# Reading a Designed Interface on an Iron-Containing Alcohol Dehydrogenase

The target was an iron-containing alcohol dehydrogenase from Lachnospiraceae, possibly just one domain of it. Enzymes of this family interconvert alcohols and aldehydes or ketones. All structures and binding effects described here were computed, not measured in a laboratory.

Target sequence: MGYSLSVLTNRNQGIKAPIASESFYPQYAIVDPTLTWSMPADLTASAGIDVLSHAVEGYWSRLHQPICDVLAVYAAKLVLTNIRTVYKDPNNQAAREKMAAASLIAGLAFGQPKTTASHACSFPLTNLYHIPHGEACGLTLDFFIRLNGTKDFRTRELTSQLGFYDYEQFADAVQRLKRDLHLRTNLTDLHINEEKKEELIRLSHHANLKNNPVEVTDEDLRRLYDGLCD

Starting binder, 85 residues: MIRLSLEYDKYEDENGNTVWEFYIKVEIVDGDHTKIFLIVIKLVNDNITVTVTSDDDDDDDDEPIKRILLRLGRELGRPLLEYLR

The two are predicted to dock like this:
């Protein structure tokens, strides 16, 4: 699981540190753009959802920063408007370039704000059930859009800036996106029993959970995993 | 591996215009080799200027990468300008 060391600094007052990016898009697009067109569809989907989750979580993070907010909104818009095109037609160069830009911009957007609840929940899903990182983040993202949207003004602000009527519409759009990209929307095929579900809840208490704008309780996590495991 | 950093300055020029400059450093790390690119986005009033340089400006192999980074800088300029206004 990767993390970022980047810092957004005023040159007169700041400390400079690099962002370490684990995303495939920036490396492929910058080094040799033609390599992105050979990328498997499932990797395209997983990496694209990862970019979206970075942008969204960076925006609503308790560690948010105004310049990063601008970057986050723009990166999220680029993903939402281009990921289906790249998924369906890997030879669409314009859409590939937009997705590559989104990946770089999202990397800058979340470096200082870090990530929050979706990433916190992704770690046990990846470590115990080998779900790709981006897909694991996407699996829980719509739940946290709804949870944060009920209490957090910034989540509702992000929703509006992305062109959605309300946070429920945004969460529904993410769910539809996952289906369109053939990404997981549940965990029912894994036959996760109550003991394993309690393990997921316990392991979701990663440090990033504390960056979430709304406090995430064990009751919230139970509701999340009950819904995913059915 | 790609490492990113973002720095900025805000100041007034000789004519009293507010200037914002954004510096995006892109480090491409390939084993023991690191290639460094710098995107500079300069915002003055409604004007957006973007330049891209590298640690070896004489290397023609960098031109495709510079073009991609130049496009990135141009795409960021408008959203940043709109936010700051």
């Amino acid at each position: 699981m990767g993390y970022s060391l980047s810092v957004l600094t005023n040159r007169n007052q700041g400390i400079k540190a690099p962002i370490a990016s684990e995303s495939f898009y920036p490396q492929y697009a910058i080094v040799d753009p033609t390599l992105t067109w050979s990328m498997p569809a499932d990797l395209t989907a997983s990496a694209g959802i990862d970019v979206l989750s970075h942008a969204v979580e960076g925006y609503w993070s308790r560690l948010h920063q105004p310049i990063c907010d601008v970057l986050a909104v723009y990166a999220a818009k680029l993903v939402l408007t281009n990921i289906r095109t790249v998924y369906k037609d890997p030879n669409n160069q314009a859409a590939r370039e937009k997705m590559a830009a989104a990946s770089l911009i999202a990397g800058l957007a979340f470096g200082q704000p870090k990530t929050t609840a979706s990433h916190a929940c992704s770690f046990p899903l990846t470590n115990l059930y080998h779900i790709p990182h981006g897909e694991a983040c996407g699996l829980t993202l719509d739940f946290f859009i709804r949870l944060n949207g009920t209490k957090d003004f910034r989540t509702r602000e992000l929703t509006s800036q992305l062109g959605f009527y309300d946070y429920e519409q945004f969460a529904d759009a993410v769910q539809r996106l996952k289906r369109d990209l053939h990404l997981r929307t549940n965990l029912t095929d894994l036959h996760i029993n109550e003991e394993k579900k309690e393990e997921l809840i316990r392991l979701s208490h990663h440090a990033n959970l504390k960056n979430n704008p709304v406090e995430v309780t064990d009751e919230d996590l139970r509701r999340l995993y009950d819904g995913l495991c059915d | 591996m790609i490492r990113l950093s973002l720095e900025y300055d805000k100041y007034e020029d000789e004519n009293g215009n507010t200037v914002w400059e954004f510096y995006i450093k892109v480090e491409i790390v390939d084993g023991d080799h690191t290639k460094i690119f710098l995107i500079v986005i300069k915002l003055v009033n409604d004007n957006i200027t973007v330049t891209v340089t590298s640690d070896d400006d004489d290397d023609d192999d960098d031109e495709p990468i510079k073009r991609i980074l130049l496009r990135l800088g141009r795409e960021l300029g408008r959203p940043l300008l709109e936010y700051l206004r």

The target site combined a loop-rich N-terminal stretch, a short strand (Ile19 to Ser21) and several helices. Its helices offered a greasy surface that included Ile67, Leu71, Leu104 and Leu108, with charged Glu97 and Lys98 nearby. In the starting model, the binder's strand 1 paired with the target's strand, while its helix 1 lay against the target's helices. Each trial altered the parent sequence, meaning the best design so far.

## 1. Isoleucine 68 to histidine, tyrosine 83 to phenylalanine

Both substitutions sat on the binder's helix 1. Status of the pair: predicted affinity improved over the parent sequence. Ile68 had packed on the target's Pro33, whereas His68 lay against Glu97, Ala100 and Ala101. Phe83 kept its predecessor's packing on Pro66 and Val70. Histidine's polarity may have suited the edge near Glu97, but the two changes were not separated. Both were carried forward.

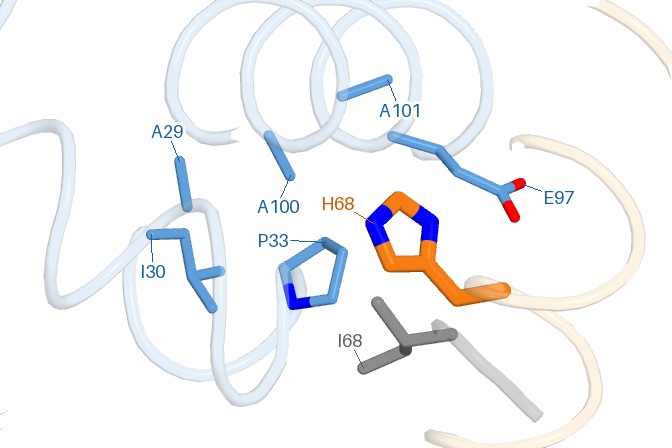
Isoleucine 68 to histidine, with the old side chain in gray, the new one in orange and target residues including Pro33, Glu97 and Ala100 in blue. Dashes in these pictures mark polar contacts in a single prediction; the text follows the consensus of the predictions, so the two can differ.

## 2. Leucine 4 to arginine, glutamate 7 to serine

Both substitutions fell on strand 1. The variant's modelled grip on the target loosened greatly. Leu4 had packed on the target's Leu104, Gly107 and Leu108. Arg4 still touched them and hydrogen-bonded to the backbone of Ser103, but it probably set a charge among greasy neighbors. Glu7 had formed salt bridges with Arg11 and Lys16; Ser7 formed neither. The pose also shifted, so the blame stayed shared. The parent sequence stood.

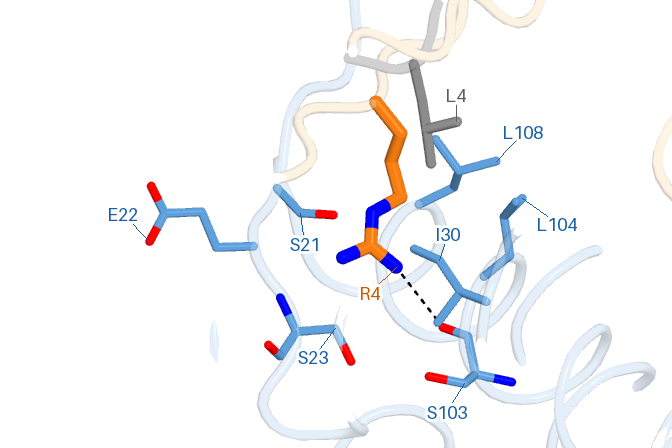
Leucine 4 to arginine, with target residues including Ser21, Ser103, Leu104 and Leu108.

## 3. Methionine 1 to glycine, aspartate 9 to glutamate, arginine 78 to lysine

Two substitutions were on strand 1 and the third on helix 1. On the predicted-affinity check, this triple variant was flagged sharply down. Beforehand, Met1 had only grazed the target's Gln27, and neither Asp9 nor Arg78 had held a steady contact. The variant's placement was too uncertain to read new contacts from, so the loss went unexplained. The parent sequence was kept.

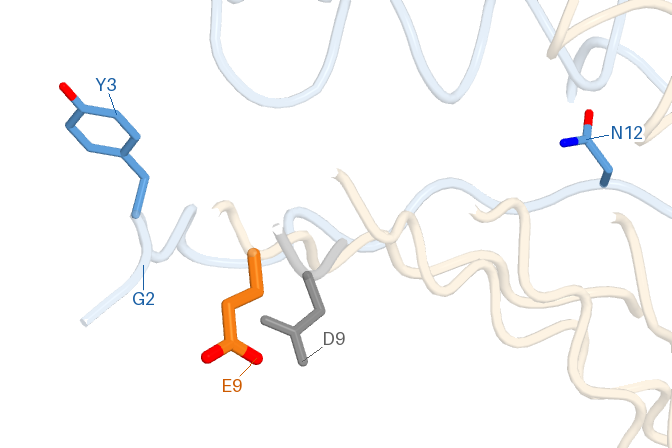
Aspartate 9 to glutamate, with the target's Gly2, Tyr3 and Asn12.

## 4. Leucine 4 to methionine, arginine 71 to alanine, leucine 72 to glycine

This trial changed strand 1 once and helix 1 twice. Carrying all three, the binder was predicted to form a far weaker interaction than the parent sequence did. Leu4 had packed on the target's Leu104, Gly107 and Leu108; Arg71 had made a salt bridge with Glu97; Leu72 had packed on Ala101, Leu104 and Ile105. The new model gave no reliable placement. Alanine cannot replace arginine's charge, nor glycine leucine's bulk, which may have contributed. The parent sequence remained.

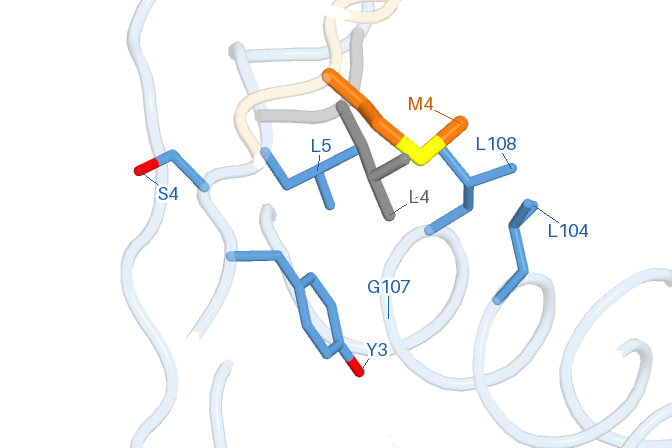
Leucine 4 to methionine, the variant laid onto the earlier design's pose, with target residues including Leu5, Leu104 and Leu108.

## 5. Aspartate 9 to glutamate

Here the strand 1 substitution was tested alone. The interface after it was predicted to be much less stable. Asp9 had made no steady contact, while Glu9 formed a salt bridge with the target's Arg11. An added charge pair would ordinarily seem helpful, so the contacts did not explain this result. Asp9 was retained.

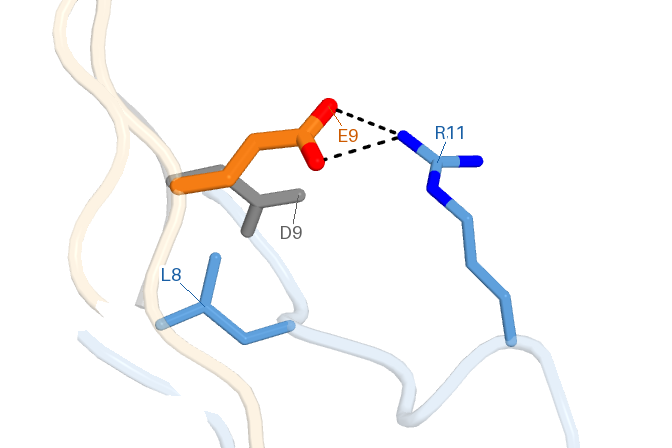
Aspartate 9 to glutamate, the old binder laid onto the new pose, with the target's Leu8 and Arg11.

## 6. Phenylalanine 22 to methionine, arginine 71 to tyrosine

These substitutions touched strand 2 and helix 1. Status of the pair: predicted affinity diminished versus the parent sequence. Phe22 had packed on the target's Ile67, but Met22 found no steady partner. Arg71 had formed a salt bridge with Glu97; Tyr71 only packed against it, and tyrosine's lack of positive charge plausibly hurt. Elsewhere, Glu75 lost its salt bridge with Lys98. The two effects could not be separated, and neither change was kept.

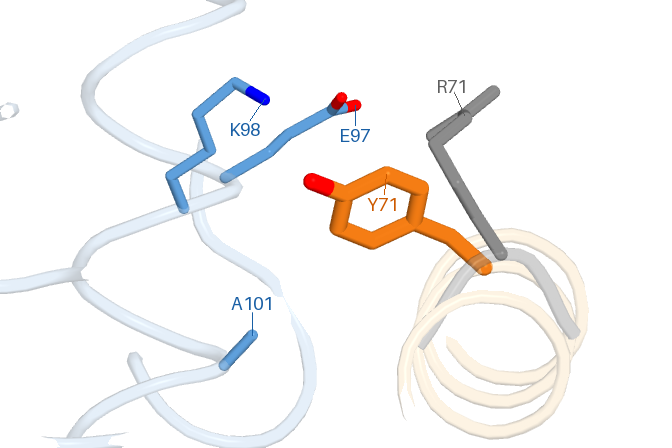
Arginine 71 to tyrosine, with the target's Glu97, Lys98 and Ala101.

## 7. Lysine 10 to valine, arginine 67 to glutamate, arginine 78 to lysine

One substitution was on strand 1 and two were on helix 1. The variant's modelled grip on the target tightened. Positions 10 and 67 had no steady target contact before or after. Lys78 gained packing on Tyr74, despite lying near the like-charged Lys98. Elsewhere, His68 now hydrogen-bonded to the backbone of Ala29 and packed on Ile30. Which change mattered was unresolved. All three entered the parent sequence.

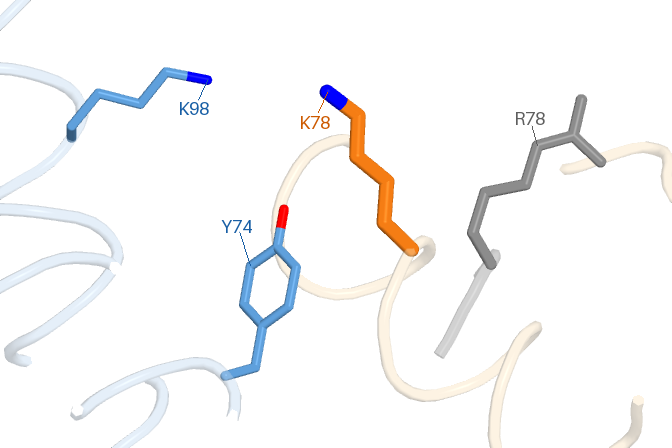
Arginine 78 to lysine, with the target's Tyr74 and Lys98.

## 8. Leucine 6 to asparagine

This was a single strand 1 substitution. On the predicted-affinity check, it was flagged sharply down. Leu6 had paired backbone to backbone with the target's Ile15 and packed on Ile15 and Leu108. Asn6 packed on Ile19 instead, the pairing vanished and the pose shifted. A polar side chain was probably a poor match for this greasy spot. Leu6 was kept.

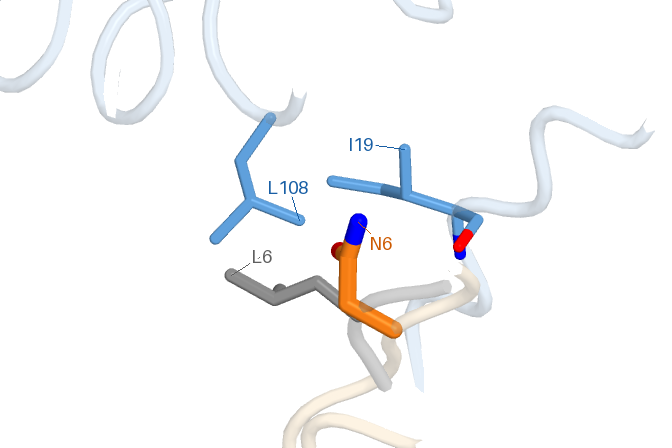
Leucine 6 to asparagine, the old binder laid onto the new pose, with the target's Ile19 and Leu108.

## 9. Methionine 1 to tyrosine

This substitution stood at the start of strand 1. Carrying it, the binder was predicted to interact far more weakly than the parent sequence. Met1 and Tyr1 both packed on the target's Ala20, so the contacts offered no explanation. Met1 stayed.

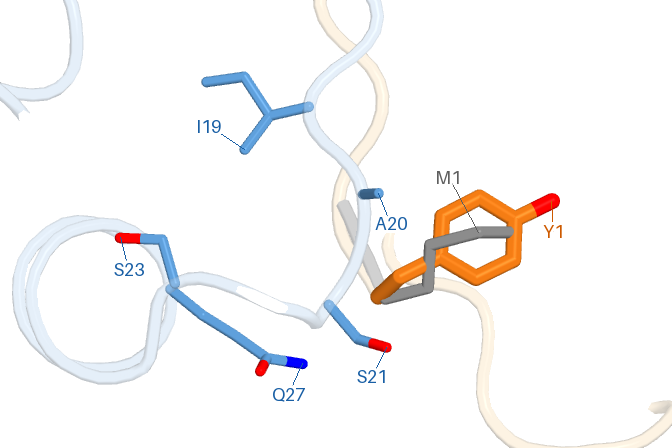
Methionine 1 to tyrosine, with target residues including Ala20, Ser21 and Gln27.

## 10. Leucine 4 to phenylalanine, isoleucine 65 to phenylalanine, leucine 80 to valine

Strand 1 changed once and helix 1 twice. The resulting interface was predicted to be much less stable. Leu4 had paired through its backbone with the target's Ala17 and packed on Ile19, Leu104, Gly107 and Leu108. Ile65 had grazed Val31, and Leu80 had packed on Leu71. No trustworthy pose emerged, so no cause could be assigned. The parent sequence was unchanged.

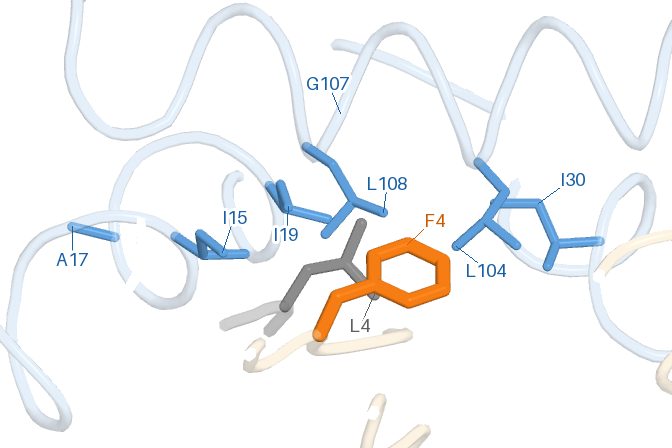
Leucine 4 to phenylalanine, with target residues including Ile19, Leu104, Gly107 and Leu108.

## 11. Leucine 4 to valine

This trial isolated position 4. Status of the substitution: predicted affinity diminished versus the parent sequence. Val4 still packed on the target's Leu104 and Leu108, but lost Ile19 and Gly107. Its backbone paired with Ala29 rather than Ala17 as the pose shifted, and Glu7 lost its salt bridge with Lys16. Valine's smaller side chain may have filled the site less well. Leu4 was kept.

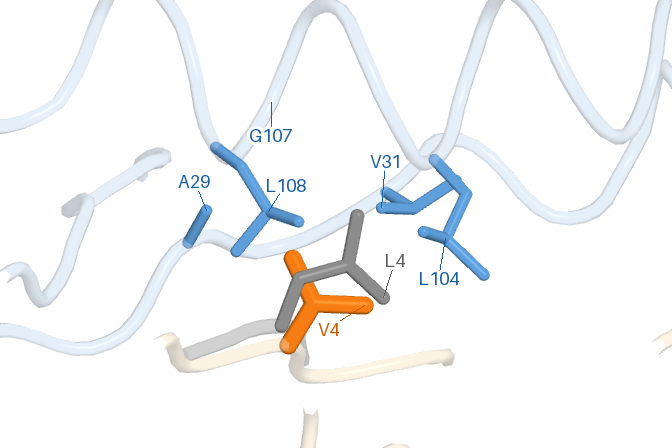
Leucine 4 to valine, the old binder laid onto the new pose, with target residues including Ala29, Val31, Leu104 and Leu108.

## 12. Leucine 4 to glutamine, leucine 6 to isoleucine, leucine 80 to tyrosine

Two strand 1 residues and one helix 1 residue changed. The variant's modelled grip on the target loosened greatly. Gln4 kept only Leu104 and Leu108 of the target residues Leu4 had packed on, and Ile6 lost the backbone pairing with Ile15. Tyr80 gained contacts, including a hydrogen bond to the backbone of Ile67. Polar glutamine probably suited the greasy site poorly, but the pose shifted and the changes were inseparable. None was kept.

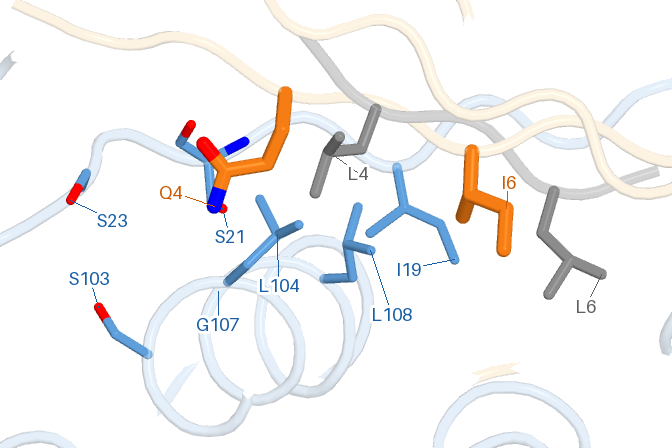
Leucine 4 to glutamine and leucine 6 to isoleucine, with target residues including Ile19, Ser21, Leu104 and Leu108.

## 13. Leucine 4 to tyrosine, histidine 68 to tyrosine

This trial paired a strand 1 substitution with one on helix 1. On the predicted-affinity check, the variant was flagged sharply down. Tyr4 still packed on the target's Leu104, Gly107 and Leu108, but lost Ile19 and the backbone pairing with Ala17. Tyr68 exchanged His68's hydrogen bond to the backbone of Ala29 for bonds to the backbones of Glu97 and Ala101. The binder adopted a different pose, leaving the cause unclear. The parent sequence stood.

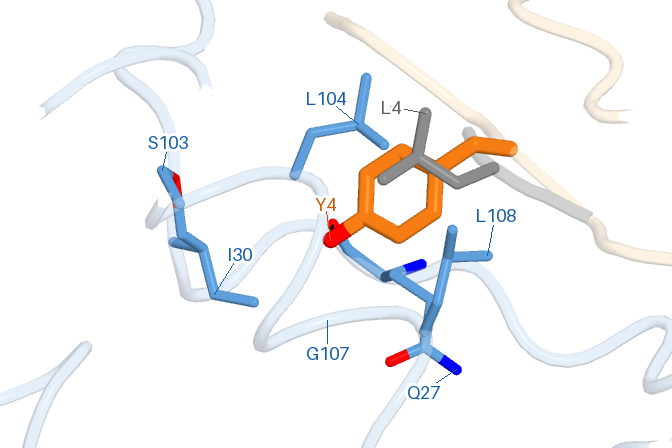
Leucine 4 to tyrosine, the old binder laid onto the new pose, with target residues including Ile30, Leu104, Gly107 and Leu108.

## 14. Isoleucine 2 to valine

This was a single substitution on strand 1. Carrying it, the binder was predicted to form a stronger interaction than the parent sequence. Ile2 had packed on the target's Gln27, Ile30 and Val31, while Val2 kept only Gln27. Fewer contacts do not explain a gain. Val2 was carried forward.

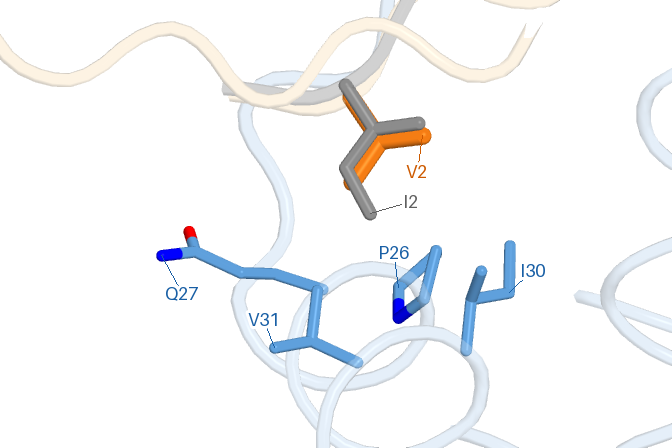
Isoleucine 2 to valine, with the target's Pro26, Gln27, Ile30 and Val31.

## 15. Methionine 1 to glycine, leucine 6 to methionine

Both substitutions lay on strand 1. The interface after them was predicted to be less stable. Met1's backbone had hydrogen-bonded to the target's Gln27, which Gly1 merely grazed. Leu6 had paired through its backbone with Ile15; Met6 packed on Leu108 without that pairing. Losing these bonds may have cost affinity, though the shares were unknown. Neither change was kept.

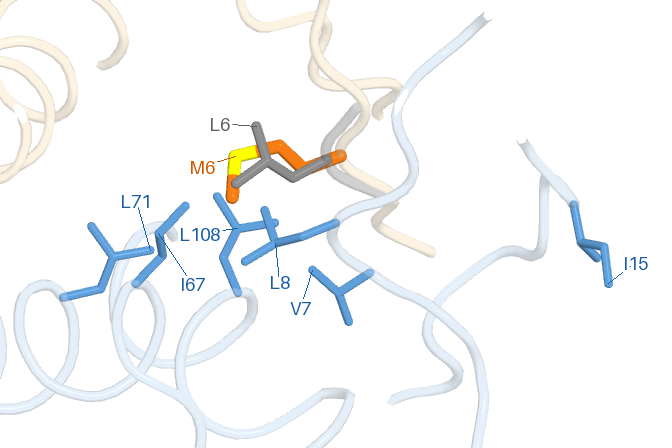
Leucine 6 to methionine, with target residues including Ile15, Ile67, Leu71 and Leu108.

## The design that emerged

The best design was therefore the one from trial 14. It differed from the start by Val2, Val10, Glu67, His68, Lys78 and Phe83, and was predicted to bind far more strongly.

Final binder: MVRLSLEYDVYEDENGNTVWEFYIKVEIVDGDHTKIFLIVIKLVNDNITVTVTSDDDDDDDDEPIKEHLLRLGRELGKPLLEFLR

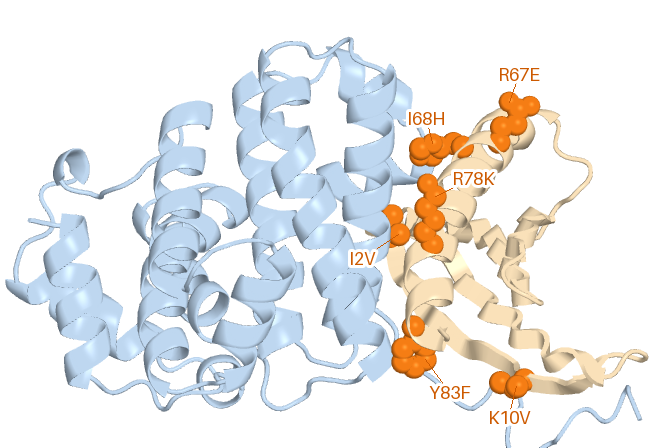
The whole final complex, with the target in pale blue, the binder in pale orange and the side chains that differ from the start as orange spheres.

## What this target wants from a binder

The predictions favored a greasy strand 1 on the binder, above all leucine at position 4 against the target's Ile19, Leu104, Gly107 and Leu108. All six replacements there accompanied losses, though only valine was tested alone. Leucine was also favored at position 6, where asparagine alone did great harm. Valine was favored at position 2, methionine at position 1 and aspartate at position 9, although contacts did not explain these preferences.

On helix 1, the predictions favored keeping arginine 71 opposite the target's Glu97; both uncharged replacements came with losses, always alongside other changes. Leu72 added greasy packing on Ala100, Ala101 and Leu104, and Glu75 paired with Lys98. Histidine 68, lysine 78 and phenylalanine 83 belonged to successful combinations, so their individual worth remains open.

What the predictions advise avoiding is polar or charged side chains at strand 1's greasy positions, and the loss of arginine 71's charge. They also caution against judging a substitution by its contacts alone: glutamate 9 gained a salt bridge and fared far worse, while valine 2 lost packing and fared better.